Scientist: How does a small protein grip a site where exposed strand edges and small hydrophobic patches lie among many charged side chains? The target is an endonuclease/exonuclease/phosphatase family protein from Nonomuraea deserti.

Target sequence: MAHVNQPPAPRLRVGTWNVREGWKGEGDDTGTHDVVRLIQDLDLDVLALQEVPFQGGRSPMLESIARQTPLRHVAGHVLSQAMHVAGSAGIALAARLPLDNVDRVILPNPELAADGLRSFDKGLMTAWLAGEDHRIAVGCLHMVPFRRFGRRAEEPAFGHIWNRAAKEIERVMLPLTFVGGDFNTPRRDLLDLPLEPAHSTARDAVLHSRAARPVALKTVETFSDHPVHVVEFALA

Starting minibinder: MSRRFYRVPLTDDGVIRFEGTILIIPPEQRRAPRASRGDFHRVNQLRDRTDDRETTYQLFLDENGDAYVMEETRRLR

Here is the predicted structure of the unmutated complex.
């Protein structure tokens, strides 16, 4: 019985990381350097970033990533004021391949309040990676931390927020689709899409379409209160 | 609905910084296909959505490699 020659299945390495605005404490400005150094040590194709710092519509962190790492294609999305540093905070995608068709969505804010805090705007962004043979859809999500306000993500009152995120992803989904995120809940099923979690933590996840198969997981502890979560996928 | 069409800076190494985003235009995209004089070649799109507004930014290059944005904002109901 003859077998057809097949090239090795292509691989895609997808990460998600809440970088906590690069915050390492008062007077410590080394967060961006640590982010760049970690990315240089990881062999990523795409990274979804949450809590990215912005000033005046720019991000020195994102500029440093684009200049100093293989993830030279960067798109940012400002969401809210920053919690720790001056300026604003948001999300981003950084990739080895060009990003096209970038959609930036601010999700409905449930206007929660507890202990002197109010919920910040959260959001989603998506893009297509321009691959030689295939286009790949990638996304970055940062969801409301409902538990911090004494609420649960699955409450019916918040269903419209999850539905909005799902609809915006569905509009751009491709057979190869990956979403990295800080979901702020283990209930990834609230994002009602044909995407499966490849990594299971209390808050963070990488979701993928069934055309991709996870073959390796990596978790790297960092200066942030979130580690980097990386999943390697076989595409085929 | 409003529309604006304007030039944006493009560095010699193909970098556009626009609306909080850094786009790198690969060399093959900076050389437009044979185009009629005055034509623009679309190289990227960025779209912002909130509950009540959508803004679309389409990025173009002309035959000389200069970069432009068509910005269109519409209200959502």
């Amino acid at each position: 019985m003859a077998h057809v020659n097949q090239p090795p299945a292509p691989r895609l390495r997808v990460g998600t990381w809440n970088v906590r605005e690069g915050w390492k404490g008062e007077g410590d400005d080394t967060g961006t350097h640590d982010v760049v150094r970690l990315i240089q040590d990881l062999d990523l194709d795409v990274l979804a970033l949450q809590e990215v710092p912005f000033q005046g519509g720019r991000s020195p962190m994102l500029e440093s990533i684009a200049r100093q790492t293989p993830l030279r294609h960067v798109a940012g999305h400002v969401l809210s004021q920053a919690m720790h540093v001056a300026g604003s905070a948001g999300i981003a995608l950084a990739a080895r391949l060009p990003l096209d068709n970038v959609d930036r969505v601010i999700l409905p804010n449930p206007e929660l309040a507890a202990d002197g805090l109010r919920s910040f705007d959260k959001g989603l962004m998506t893009a297509w990676l321009a691959g030689e043979d295939h286009r790949i859809a990638v996304g970055c999500l940062h969801m409301v931390p409902f538990r911090r306000f004494g609420r649960r993500a699955e409450e019916p009152a918040f269903g419209h927020i999850w539905n909005r995120a799902a609809k915006e992803i569905e509009r751009v989904m491709l057979p190869l689709t990956f979403v990295g995120g800080d979901f702020n809940t283990p209930r990834r099923d609230l994002l009602d899409l044909p995407l499966e979690p490849a990594h299971s933590t209390a808050r963070d996840a990488v979701l993928h379409s069934r055309a991709a198969r996870p073959v390796a997981l990596k978790t790297v502890e960092t200066f942030s209160d979130h580690p980097v979560h990386v999943v390697e996928f076989a595409l085929a | 609905m409003s529309r604006r069409f304007y030039r944006v800076p493009l560095t010699d190494d193909g970098v556009i910084r626009f609306e909080g985003t850094i786009l790198i235009i690969p060399p093959e995209q900076r050389r437009a296909p044979r185009a009629s004089r005055g034509d623009f070649h679309r190289v990227n799109q960025l779209r912002d959505r909130t509950d009540d507004r959508e803004t679309t930014y389409q990025l173009f290059l002309d035959e000389n490699g200069d970069a432009y944005v068509m910005e269109e904002t519409r209200r959502l109901r």

Colleague: It has to satisfy backbone hydrogen bonds while accommodating those charges. All structures and outcomes here are computed, with each effect coming from a comparison of predicted interface scores rather than a measurement.

Scientist: The first step is I22T+R47M. Binder I22 packs on target E63 and pairs backbones with V74. Binder R47 pairs with target V102 and R104 and forms a salt bridge with D103.

Colleague: This is predicted to destabilize the complex severely, and no reliable pose emerges. Losing hydrophobic bulk, the salt bridge or both could be responsible.

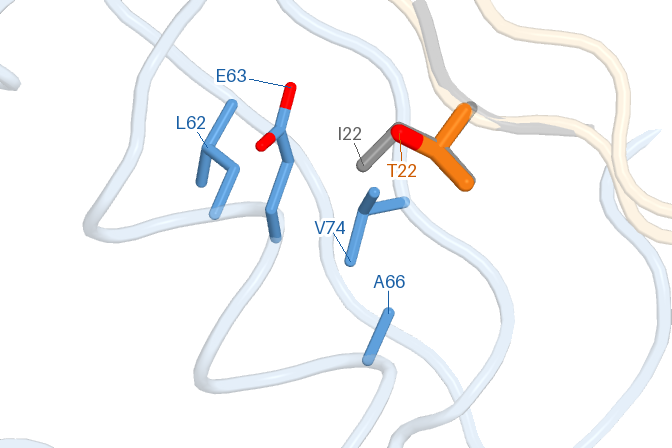
I22T near target L62, E63, A66 and V74, with the old side chain gray, the new one orange and target residues blue. In every panel, a dashed line is a polar contact in that particular model; the text counts only contacts that most of the models share.

Scientist: What about Q45Y+L46E? Binder Q45 hydrogen-bonds to target N101 and pairs with V102, while L46 packs on V102 and R104.

Colleague: Predicted binding is greatly reduced, and the binder's placement is uncertain. A charge may suit leucine's packing site poorly, though the tyrosine could also contribute.

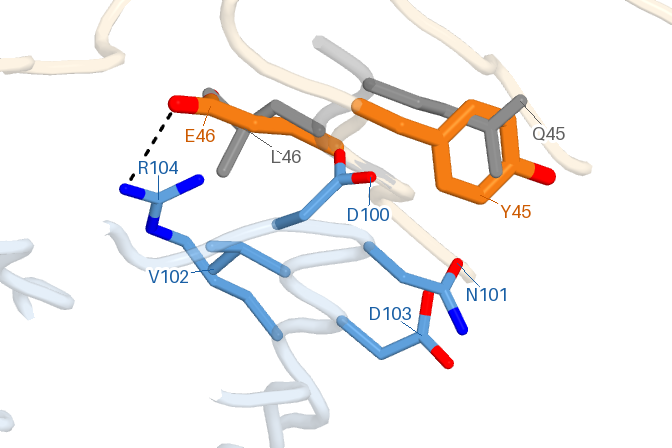
Q45Y+L46E beside target D100 through R104.

Scientist: Q45L+R49W also replaces that glutamine. Binder R49 pairs with target R104 and I106 and bridges to E168, but lies near positive R164 and R171.

Colleague: The pair is far inferior by the score, with no dependable pose. Both side chains lose polar interactions, which may outweigh any relief from repulsion.

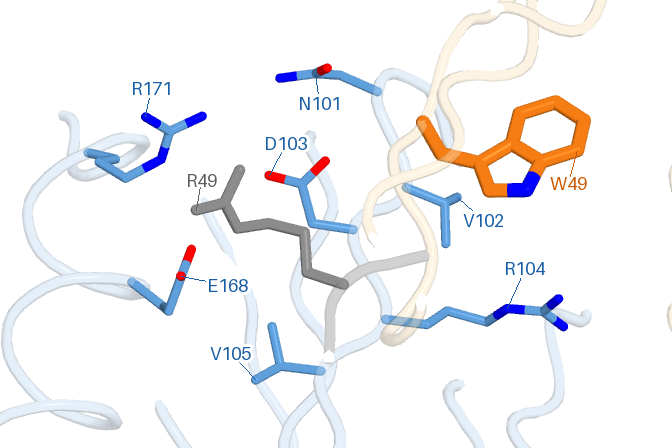
R49W laid onto the earlier pose, near target R104, E168 and R171.

Scientist: And Q45H+R49K, at the same positions?

Colleague: Predicted binding is essentially unchanged. H45 keeps the hydrogen bond to target N101, and K49 bridges to both D103 and E168. Preserving polarity and charge probably explains the tolerance, but the starting design remains the baseline.

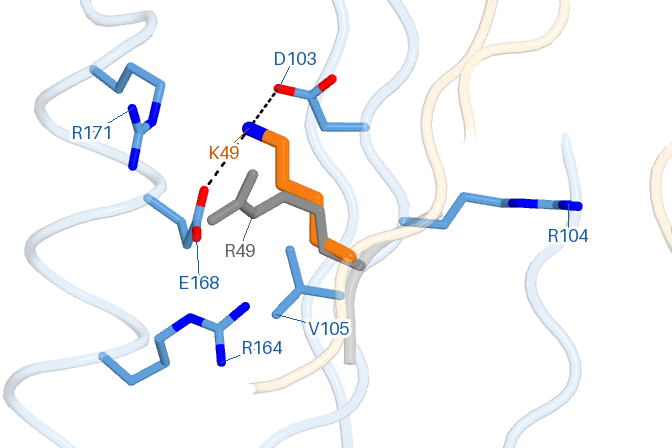
R49K among target D103, R164, E168 and R171.

Scientist: R42W+R47M replaces the binder arginines that bridge to target D100 and D103, respectively.

Colleague: That is predicted to be damaging, and the pose is unresolved. Neither replacement can complement an aspartate's charge, a plausible cause.

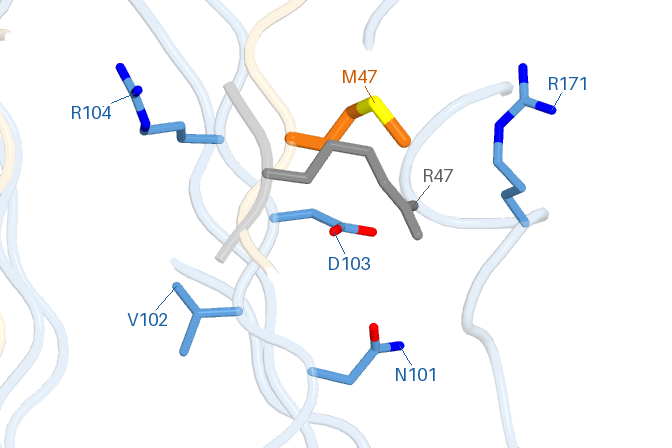
R47M near target N101, V102 and D103.

Scientist: What happens with R42H+N44Y? Besides the R42 bridge, it affects binder N44, which hydrogen-bonds to the backbone of target L99.

Colleague: Predicted binding is reduced. H42 finds no stable contact, Y44 packs on L99, and binder T21 loses its hydrogen bond to target G76. The new packing apparently cannot repay the polar losses.

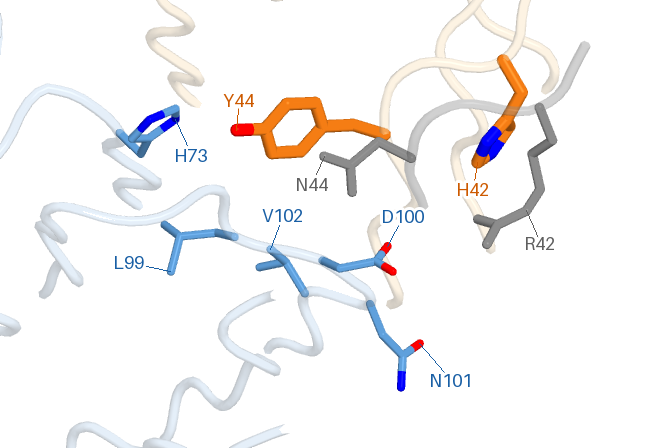
R42H+N44Y near target L99, D100 and N101.

Scientist: Consider R49Q+T50W. Binder R49 has its bridge to target E168, and T50's backbone hydrogen-bonds to R164.

Colleague: It is predicted to destabilize the complex greatly, leaving no trustworthy pose. Lost charge or added bulk might explain it.

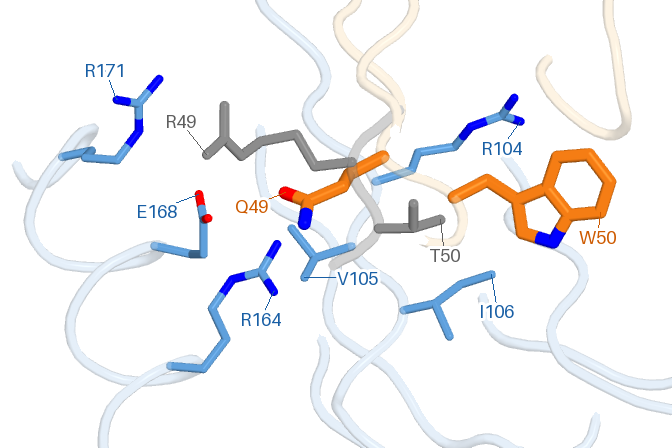
R49Q+T50W laid onto the earlier pose, near target I106, R164 and E168.

Scientist: T21Y+R49Y puts rings at that arginine and at binder T21, which packs on target A75 and hydrogen-bonds to G76.

Colleague: By the score it is far inferior, again without a credible placement. Every pair removing the charge at 49 fares badly, suggesting it matters here, although each includes another change.

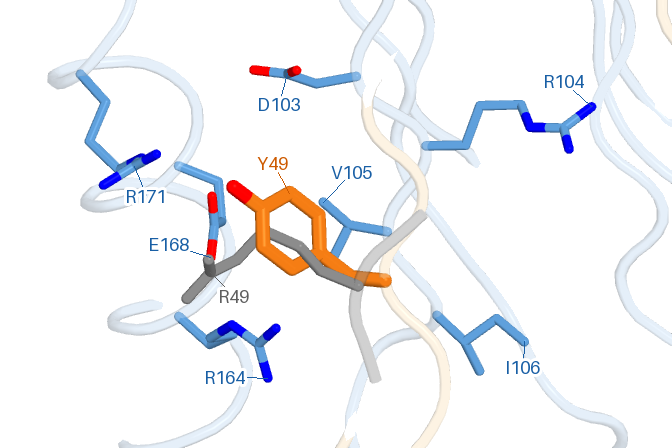
R49Y laid onto the earlier pose, near target D103, E168 and R171.

Scientist: How about Q45T+T50Q, at the binder residues contacting target N101 and R164?

Colleague: This is predicted to stabilize the complex, and it becomes the baseline. T45 still pairs with target V102, and its backbone now bonds to D100. Q50 packs on I106, while binder D51 loses its bridge to R164. Threonine's preference for strands may help, but the changes share the credit.

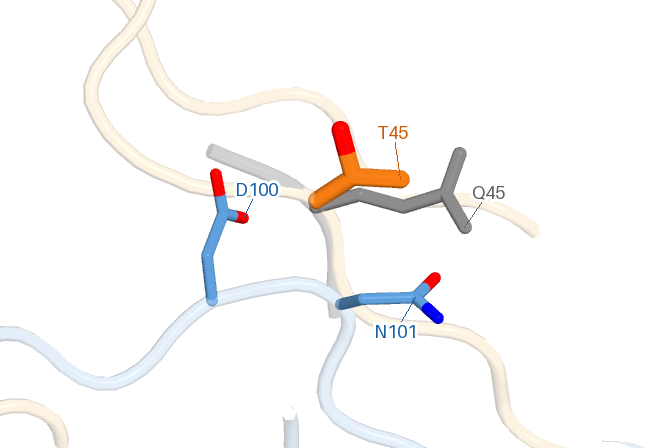
Q45T beside target D100 and N101.

Scientist: The next step is T21Y+I24V. In this baseline, binder T21 hydrogen-bonds to target R104, and I24 only grazes R72 and H73.

Colleague: The prediction is that this is highly damaging. Y21 packs on R104, while V24 packs on target A66 and V74 and pairs with V74. Those contacts do not explain the drop, though both pairs containing Y21 do poorly, so its bulk is suspect.

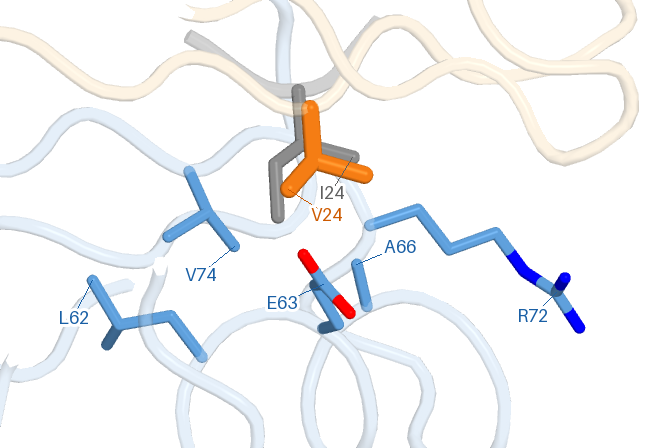
I24V near target L62, A66, R72 and V74.

Scientist: And L23I+I24S? Binder L23 just brushes target V74, and I24 has those faint contacts.

Colleague: They are predicted to be tolerated, without displacing the baseline. I23 has no persistent contact, S24 hydrogen-bonds to the backbone of target R72, and binder R47 stops packing on D103. Probably neither old side chain contributes much in this pose.

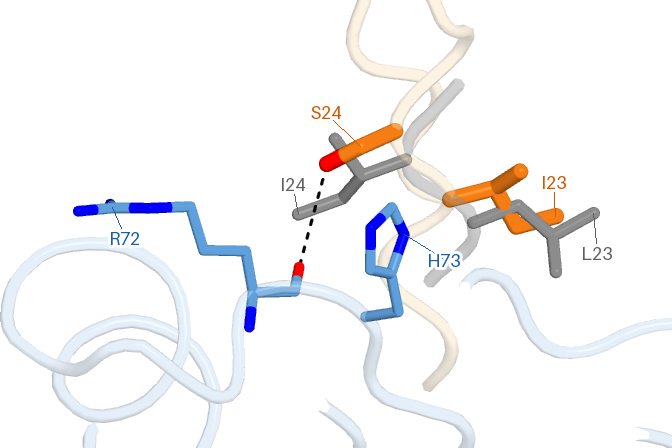
L23I+I24S near target R72 and H73, with the old binder laid onto the new pose.

Scientist: What of F18I+T21A? Binder F18 makes no consistent target contact, and T21 bonds to R104.

Colleague: Predicted binding is improved, so both changes enter the baseline. The I18 backbone hydrogen-bonds to target R104, and A21 packs against that arginine. A small residue may let the binder settle closer, though alanine is not tested alone.

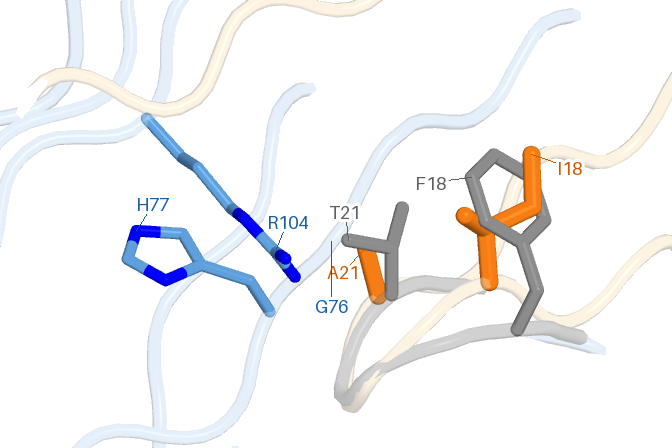
F18I+T21A near target G76, H77 and R104.

Scientist: Take R17V+L23I. Binder R17 bonds to the backbone of target G56 and packs on R58, while L23 now packs on A75.

Colleague: The pair is predicted to be advantageous and is carried forward. V17 packs on target G57 and R58, and I23 stays on A75, although binder R49 loses its backbone pairing with R104. Removing a positive charge beside R58 plausibly helps, and both replacements favor strands.

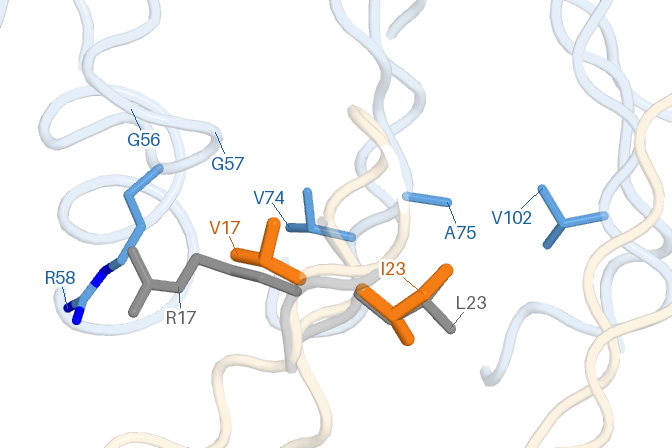
R17V+L23I near target G56, G57, R58 and A75.

Scientist: Then E19D+R47N? The backbone of binder E19 bonds to target R104. R47 hydrogen-bonds to N101, bridges to D103 and pairs with V102 and R104.

Colleague: The score is about level, so the baseline stays. D19 adds a salt bridge to R104. N47 trades its bridge for a hydrogen bond to D103 and keeps the other contacts, so the effects may offset or both be small.

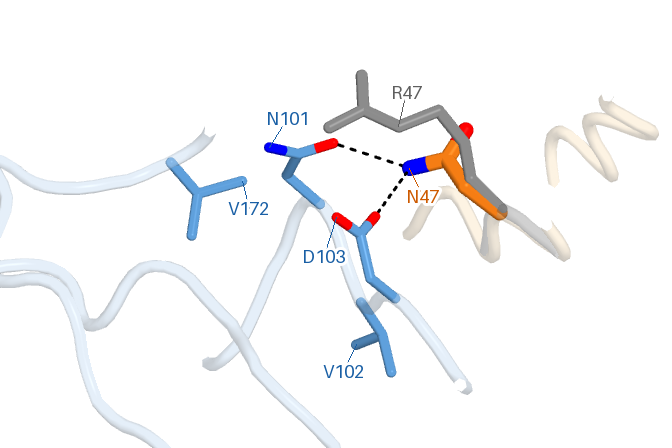
R47N near target N101, V102 and D103.

Scientist: P26A+R47N combines that asparagine with a change at binder P26, which packs on target R72 and H73.

Colleague: Predicted binding is about unchanged, and neither change is kept. A26 packs on the same residues, and N47 again bonds to N101 and D103. This suggests that polar contacts can substitute for charge at 47, an option methionine lacks.

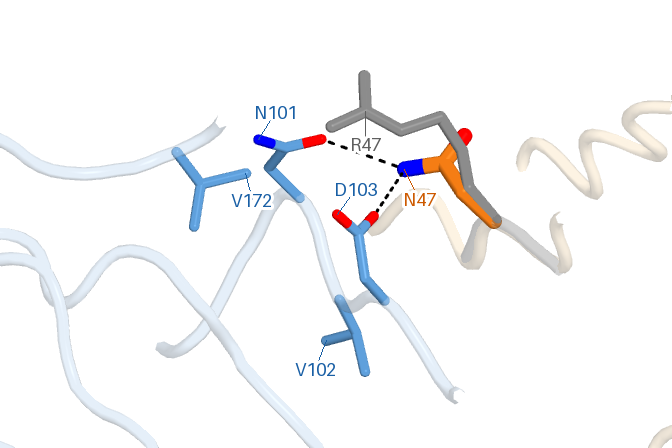
R47N beside target N101, D103 and V172.

Scientist: Which design is best overall?

Colleague: The one carrying R17V+F18I+T21A+L23I+Q45T+T50Q. It is far superior to the start by the score, with a confidently predicted interface.

Final sequence: MSRRFYRVPLTDDGVIVIEGAIIIIPPEQRRAPRASRGDFHRVNTLRDRQDDRETTYQLFLDENGDAYVMEETRRLR

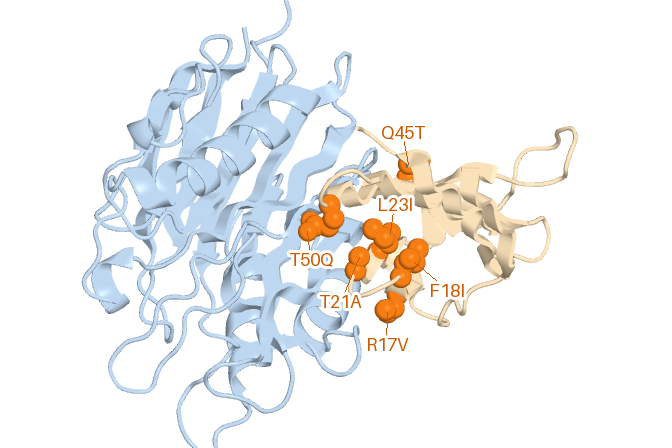
The final complex, with the target pale blue, the binder pale orange and side chains that differ from the start as orange spheres.

Scientist: So what does this target want?

Colleague: The predictions favor backbone pairing along two target edges. Binder G20, I22 and I24 pair with target V78, G76 and V74, a register shifted from the start. Binder T45 and R47 pair with target V102 and R104.

Around that framework, they favor hydrophobic side chains at binder 17, 22, 23, 24 and 46, a small one at 21, and threonine at 45. Binder D13, E28, R42 and D48 complement target R67, R72, D100 and R104, respectively. Position 47 suits arginine or asparagine, and 49 a positive residue, although its bridge to E168 is absent from the final model.

They disfavor aromatic rings at 21, 42 and 49, methionine at 47 and glutamate at 46, with the caution that each appears only alongside another change.